Researcher: The target is peptide chain release factor N(5)-glutamine methyltransferase from Muribaculaceae.

Target sequence: MPLTLSRFVRDAVSRLEKCYSGDEARSIVLGLCGDFLGTERFEHVINPDYPISVENEARLEEAMRRLENMEPLQYVTGKAYFYGMELYVDKAVLIPRQETEELCRLALDSFRTSGNRSHGAGNLPGSGLRILDVCTGSGCIAWAMSANLPGAAVFGCDISYPALEIASSQKTGARCPVFFQNDILSGDFPVTDDFDAILSNPPYVTSSEKRLMSRNVLDYEPHSALFVTDEDPLVFYRALAGLASAHLKPEGFGIVEINEAFGDGCRGLFMDYGFSNSVIIKDLNGKDRFCRFSR

Starting minibinder: LPRRPGRKEMEVVVIRNPERDTATLDIRAEGRNNRIVVPDGVVDTEEGVLEVLLLTLGEKVLEKYNVEIIYRRR

Predicted starting complex, target first:
Amino acid sequence: MPLTLSRFVRDAVSRLEKCYSGDEARSIVLGLCGDFLGTERFEHVINPDYPISVENEARLEEAMRRLENMEPLQYVTGKAYFYGMELYVDKAVLIPRQETEELCRLALDSFRTSGNRSHGAGNLPGSGLRILDVCTGSGCIAWAMSANLPGAAVFGCDISYPALEIASSQKTGARCPVFFQNDILSGDFPVTDDFDAILSNPPYVTSSEKRLMSRNVLDYEPHSALFVTDEDPLVFYRALAGLASAHLKPEGFGIVEINEAFGDGCRGLFMDYGFSNSVIIKDLNGKDRFCRFSR
Amino acid sequence: LPRRPGRKEMEVVVIRNPERDTATLDIRAEGRNNRIVVPDGVVDTEEGVLEVLLLTLGEKVLEKYNVEIIYRRR
């Protein structure tokens, strides 16, 4: 008798419950089935006898071994969903976070309130804008800007060459941002023209906070995209403030994702660099999550 | 374009990555390297390469250089 979808789901959830809560295990297994088999979210209930081919059974078993070793589902499938887009990901990049989608929304709202709305026929949204995503990783912020502002010149930078290859490989249907290698801690920046917006989700998790993270982050996601030292936890924000002081247009703005423990420090840093309009924005859980700054 | 005496030299090495459908522009000028990563189709012509250089570096910077584009496999 061939393996059925309902039997696979039941057995796979049981296997993953050794490492995950029952709700998490079910979510992971259903996500795996959706990706590998093309099944709808409730297909295992509606069509429980859906047959799984021997070929797909082998693929699913390999995936299950990775998942049992705490590998994130997004690395097993090679996909992450971000701001209405399906993005390619692997271990070279941070898996895009839901909080970072809110950064994109705040940026797009800022362009709308500044009068960069839908233009008459012949002008694309974002026409004339230059937007920089620093520490771009998978390119998720940069691609969200390009998809929603098709007239904009969008740029992304990262120190990781493998990350930039992933960022440039995305198939979103939007115009590809320009991705370039840069160590923002070096103080050398190769782009000469100024930006209307500078956006970033930089590394900000301290070495001390590392102990609070799950194994699927610690063991699989790139540490260079996550961690800073306890001795200089604001190092990337100081570099971002310097970059923005040199390259943000006078009427431009920046939005950065922040460590909730250091909101006041981040705000003070941007103010010290001449960004007198620096505010902390809370996420939906009431935690300090973003700093929006402008001159 | 014809080379002009007195301009500095810029070497742009194009490295294709067929596995990811991308290409890298390894820009070498004045003892420094910069890397730009683009979709593979962008580098099918030298004009595509030059357009990326213009967007990234700017016209004023590029005017200082004789640009040589070199295609290599990774």

Modeller: All structures and outcomes here come from computer prediction rather than measurement.

Researcher: What happens with T22→R, I36→L and L55→W in the binder?

Modeller: A large predicted loss, so the starting design stays. Originally, strand residue T22 rests against the target's S168 and S169, helix residue L55 meets its V178, and I36 grazes the target strand carrying V178. The variant cannot be placed reliably. Arginine and tryptophan may be too bulky here, but no single swap can be blamed.

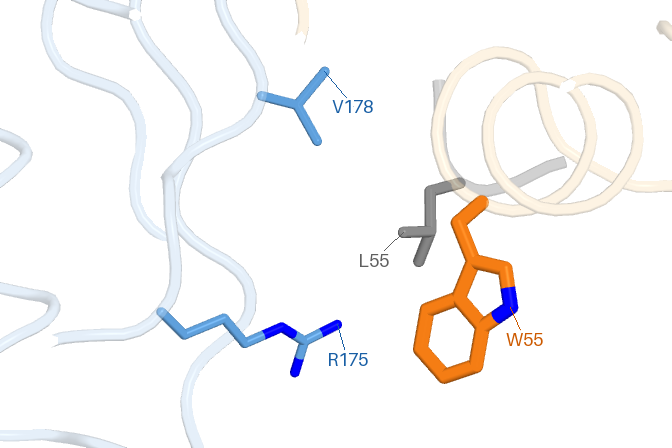
L55→W is overlaid on the earlier pose near target R175 and V178, with the old side chain gray, the new one orange and target residues blue. The close-ups each come from a single predicted structure, whose polar contacts are dashed; a bond that most other predictions lack is treated as absent in the text.

Researcher: How about R20→K, D21→E and N34→K?

Modeller: That variant comes out far behind in the prediction. In the binder's loop, K20 keeps the salt bridge to target D90 and adds a hydrogen bond to Y88, but loses arginine's contact with target E165 and I166. E21 still pairs with target K171, and K34 fits closer against target P190. Preserving the charge pairs is apparently not enough, and side-chain shape may matter too.

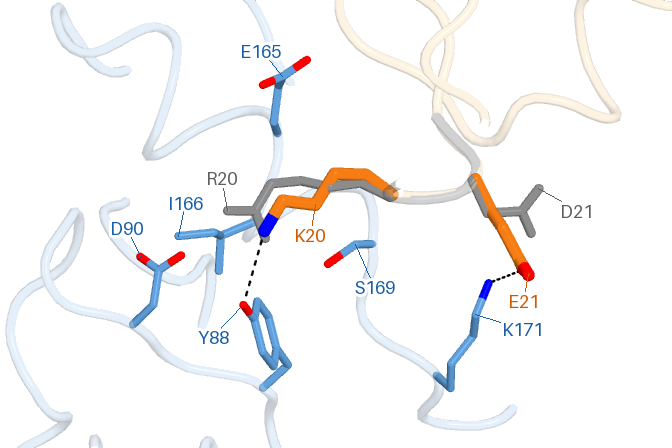
R20→K and D21→E are shown with target Y88, D90, E165, I166 and K171.

Researcher: And V37→S, V38→T and L57→Q?

Modeller: They are expected to reduce affinity sharply. V37, on the binder's third strand, nestles among target Y161, L164, E165 and S168 while its backbone pairs with F179. V38 only brushes the target, and L57's backbone bonds to target T192. No dependable pose emerges for the variant. Losing valine's nonpolar contacts is a plausible cause, though all three positions become polar together.

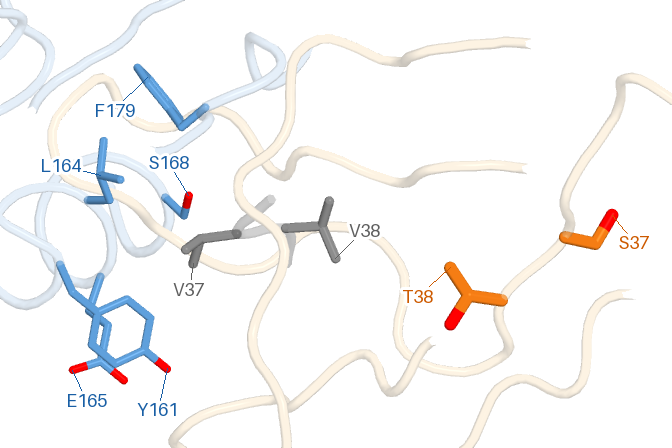
V37→S and V38→T are overlaid on the earlier pose beside target Y161, L164, E165, S168 and F179.

Researcher: What does V37→N do alone?

Modeller: It gives a large predicted loss. Asparagine keeps the backbone pairing with target F179, touches L164 and hydrogen-bonds to E165, but gives up Y161 and S168. The binder's T24 also loses its hold on target Y161, and R35 no longer lies against target Q181. I infer that this site prefers a compact nonpolar side chain, which also helps seat its neighbours.

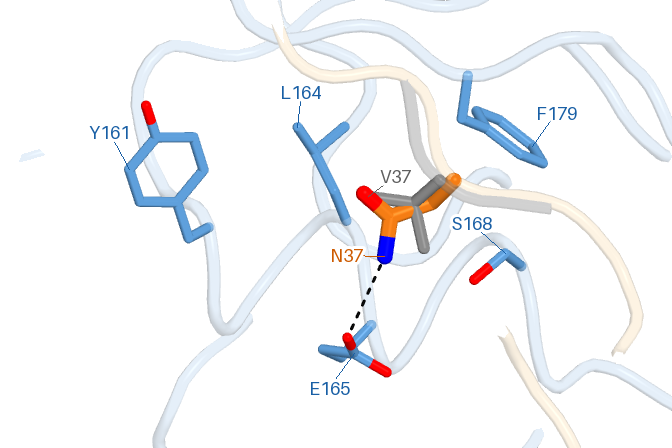
V37→N is shown among target Y161, L164, E165, S168 and F179.

Researcher: What about T56→P, in the binder's second helix?

Modeller: It falls far behind in the prediction. Threonine only skims target F155, V178, P190, V191 and T192, yet with proline the binder has no reliable placement. Proline lacks an amide hydrogen and restricts the backbone, so it probably distorts this stretch.

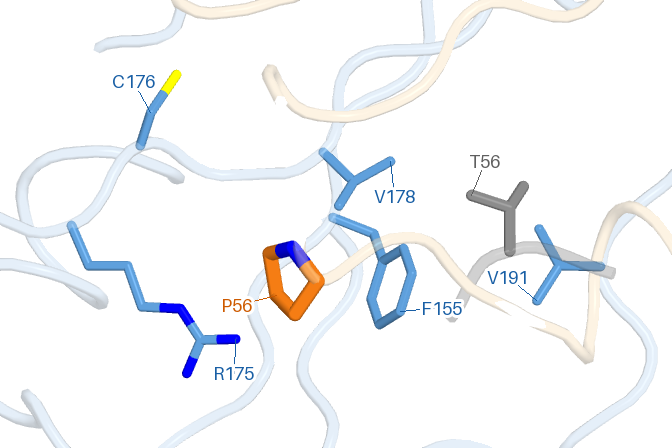
T56→P is overlaid on the earlier pose near target F155, V178 and V191.

Researcher: How do I36→P, T56→F and V61→E fare?

Modeller: Together they are expected to reduce affinity greatly. F56 reaches target F180, P190 and V191, and hydrogen bonds appear elsewhere, while E61 in the third helix loses a faint contact with target T192. P36 touches the target as lightly as isoleucine does, but its neighbour R35 loses both backbone pairing and packing with target Q181. Proline may be disturbing the strand, although its effect is not isolated.

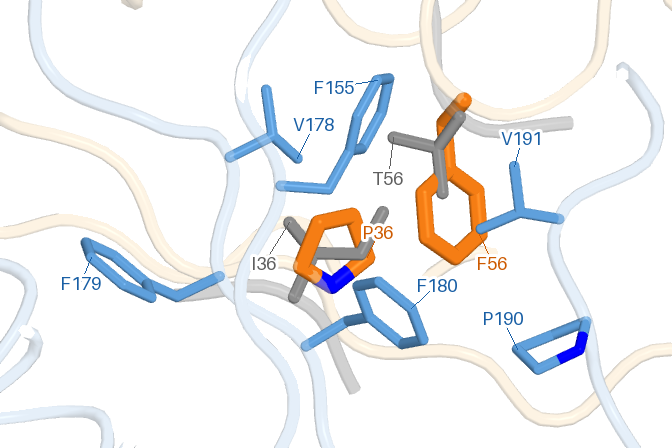
T56→F and I36→P are shown with target V178, F179, F180, P190 and V191.

Researcher: What comes of R35→E, I36→L and L55→R?

Modeller: A large predicted loss, leaving the start as the best design so far. E35 keeps the backbone bond to target Q181, and L36 sits more snugly against target V178 and F180. R55 still meets target V178 but brings its positive charge close to R175. Despite new salt bridges elsewhere, binder V37 loses packing against target S168, and L57 its bond to target T192. Repulsion may contribute, but the contacts are mixed.

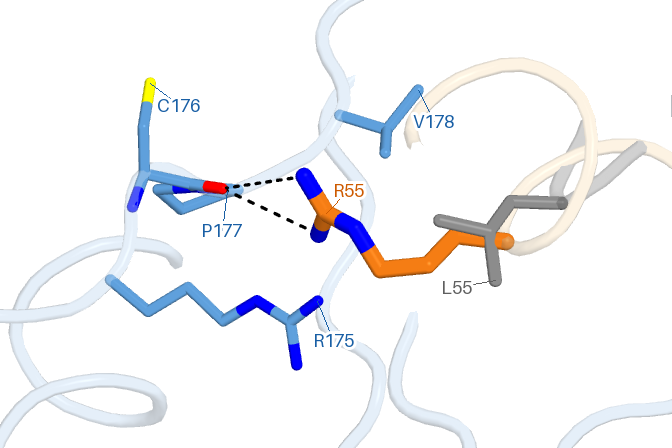
L55→R is shown beside target R175, C176, P177 and V178.

Researcher: And M10→L, R35→V and R73→E?

Modeller: This variant comes out ahead in the prediction and becomes the best design so far. Binder positions 10, in the first strand, and 73, in a loop, have no lasting target contact before or after. V35 does what arginine did, lying against target Y161 and Q181 and pairing with the Q181 backbone. Binder N34 now settles against target P190, and T56 gains a backbone bond with target T192. Valine favors strands and may steady this one, but the credit belongs to the swaps as a set.

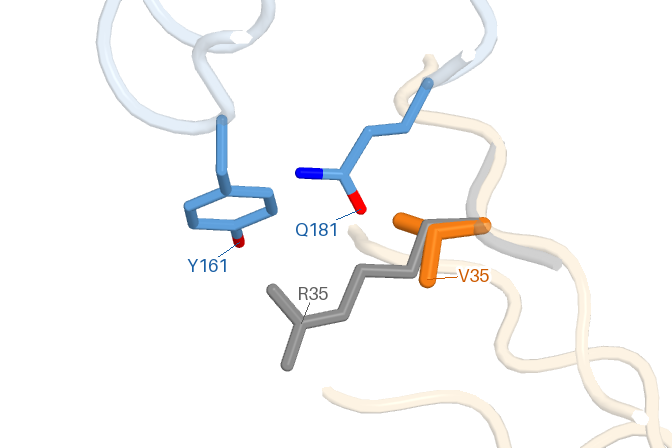
R35→V is shown with target Y161 and Q181.

Researcher: On that background, what does E63→D do?

Modeller: The prediction is essentially unchanged, and the swap is not kept. This position in the binder's third helix makes no persistent target contact with either acidic side chain.

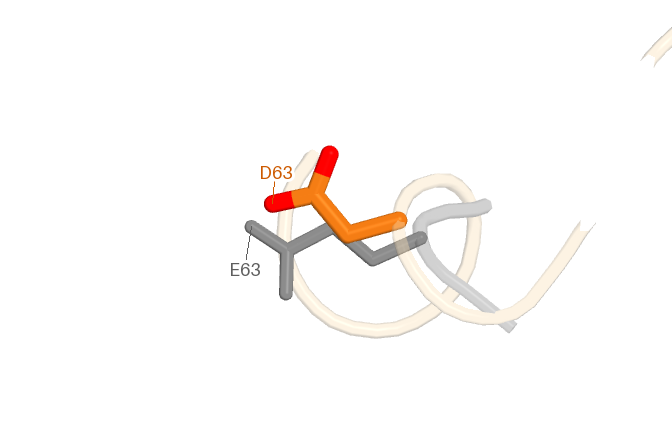
E63→D is shown with no target residue near enough to draw.

Researcher: What about T56→F alone?

Modeller: It is a predicted gain, and it is carried forward. The binder gives up threonine's backbone bond with target T192, but the ring lies against target F180, P190 and V191. Covering that nonpolar patch probably outweighs the lost bond. It also suggests that the earlier variant containing F56 suffered from I36→P or V61→E, though the background differs.

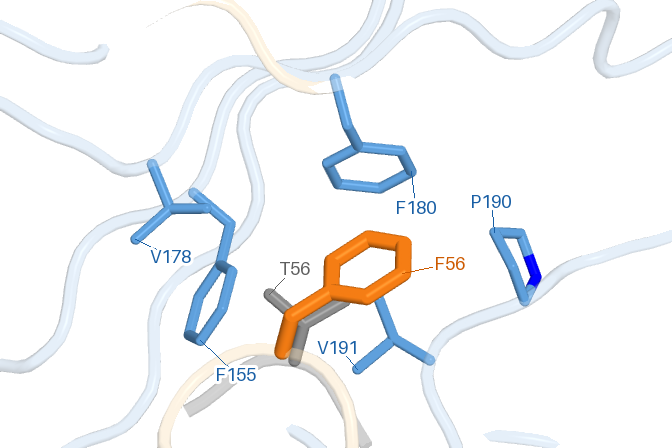
T56→F is shown with target F155, V178, F180, P190 and V191.

Researcher: How does V14→A compare?

Modeller: It comes out about level in the prediction, so V14 stays. Neither residue engages the target steadily from the binder's first strand. The backbone bond from binder L57 to target T192 disappears, apparently at little cost.

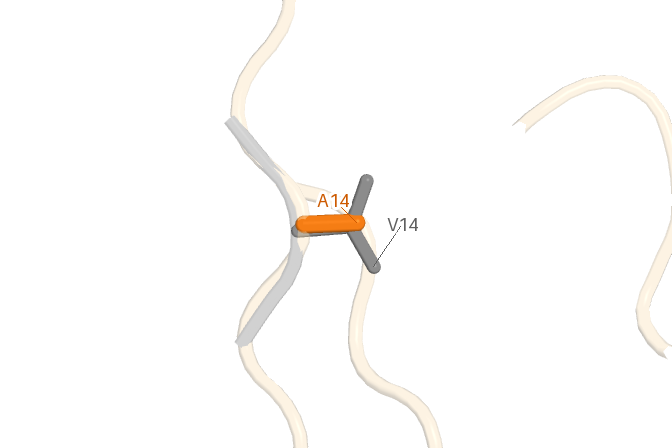
V14→A is shown with no target residue within drawing range.

Researcher: What happens with N33→D, I36→L and P39→F, all on the third strand?

Modeller: They are expected to reduce affinity substantially and are dropped. Position 33, previously clear of the target, now puts a negative charge near target D188. F39 only grazes target C176, where proline rested. L36 leaves target V178 for Y161 and Q181, normally V35's partners, which suggests the strand has slipped. In the shifted pose, binder N17 loses target E165, and R20 loses target Y88 and D90. Leucine stayed with V178 in an earlier variant, so it need not be the cause.

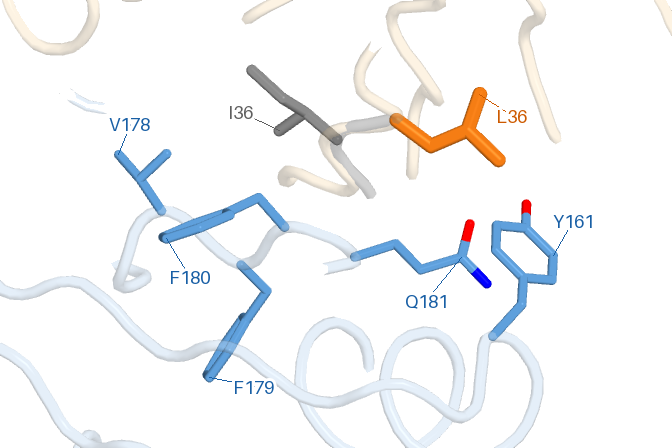
I36→L is shown with target Y161, V178, F179, F180 and Q181.

Researcher: And N17→I, in the first strand?

Modeller: There is no appreciable predicted change, and N17 is retained. Isoleucine cannot make asparagine's hydrogen bond to target E165 and only brushes that residue and Y161. Binder V35 also loses its packing against target Q181. Neither contact seems essential here.

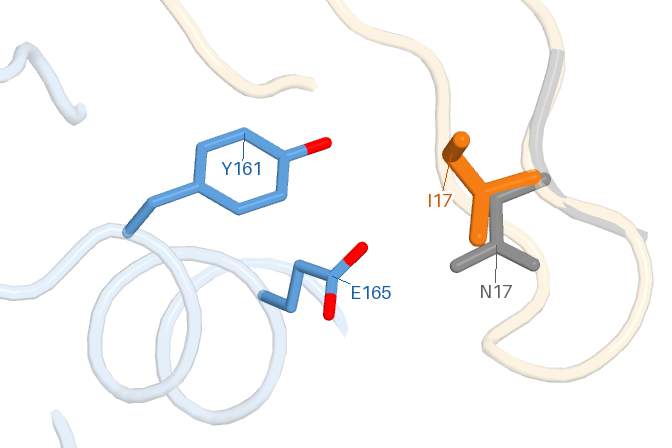
N17→I is shown near target Y161 and E165.

Researcher: What about R20→V, V35→S and F56→G?

Modeller: The variant lands far behind the best design so far in the prediction. It removes the arginine that bonds to target Y88 and D90, the valine against target Y161 and Q181, and the ring covering target F180, P190 and V191. No trustworthy pose remains, and the cost cannot be divided among the swaps.

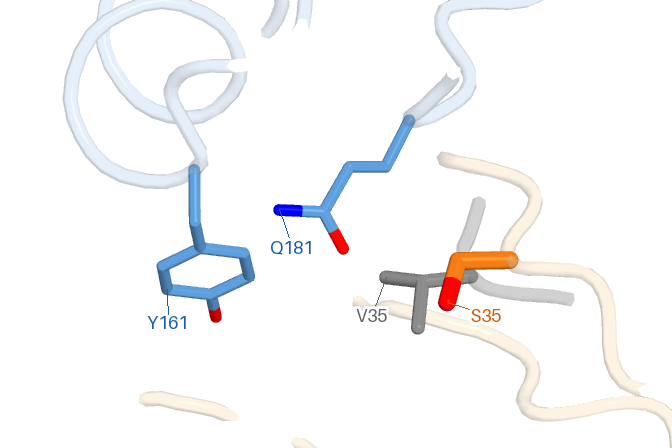
V35→S is overlaid on the earlier pose beside target Y161 and Q181.

Researcher: Which design is best overall?

Modeller: The one carrying M10→L, R35→V, T56→F and R73→E, which comes out far ahead of the start in the prediction and has a confidently modelled interface.

Final sequence: LPRRPGRKELEVVVIRNPERDTATLDIRAEGRNNVIVVPDGVVDTEEGVLEVLLLFLGEKVLEKYNVEIIYRER

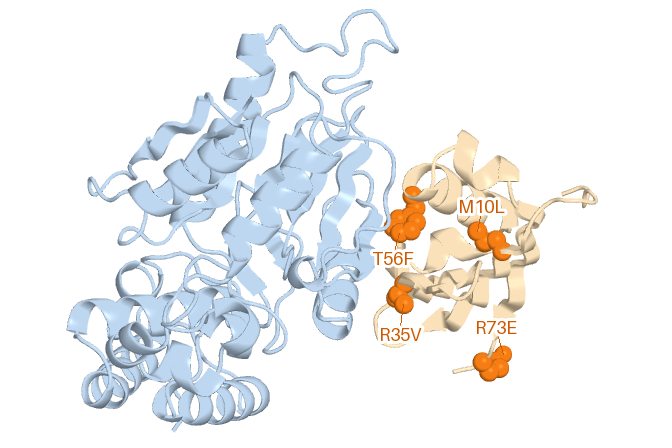
The whole final complex is shown with the target pale blue, the binder pale orange and side chains that differ from the start as orange spheres.

Researcher: So what does this target want from a binder?

Modeller: The predictions favor a strand whose backbone pairs with target Q181 and F179 through binder positions 35 and 37. Single swaps give the clearest lessons: compact, nonpolar valine at 37 against the target helix bearing Y161 and L164, and an aromatic ring at 56 over target F180, P190 and V191. Valine suits 35, though it arrives with other swaps. Binder I36 and L55 cover target V178, and P39 meets target C176.

Around that core, the favored design sets small polar T22 and T24 against the same target helix. It also matches charges, with binder R20, D21, R32 and R74 facing target D90, K171, D188 and E165, respectively. Binder positions 14, 17 and 63 tolerate the swaps tried.

The predictions argue against a polar residue at 37 and proline at 56. Less certainly, since these come only in combinations, they disfavor proline at 36, replacing R20, bulky residues at 22, 39 or 55, and like charges beside target R175 or D188.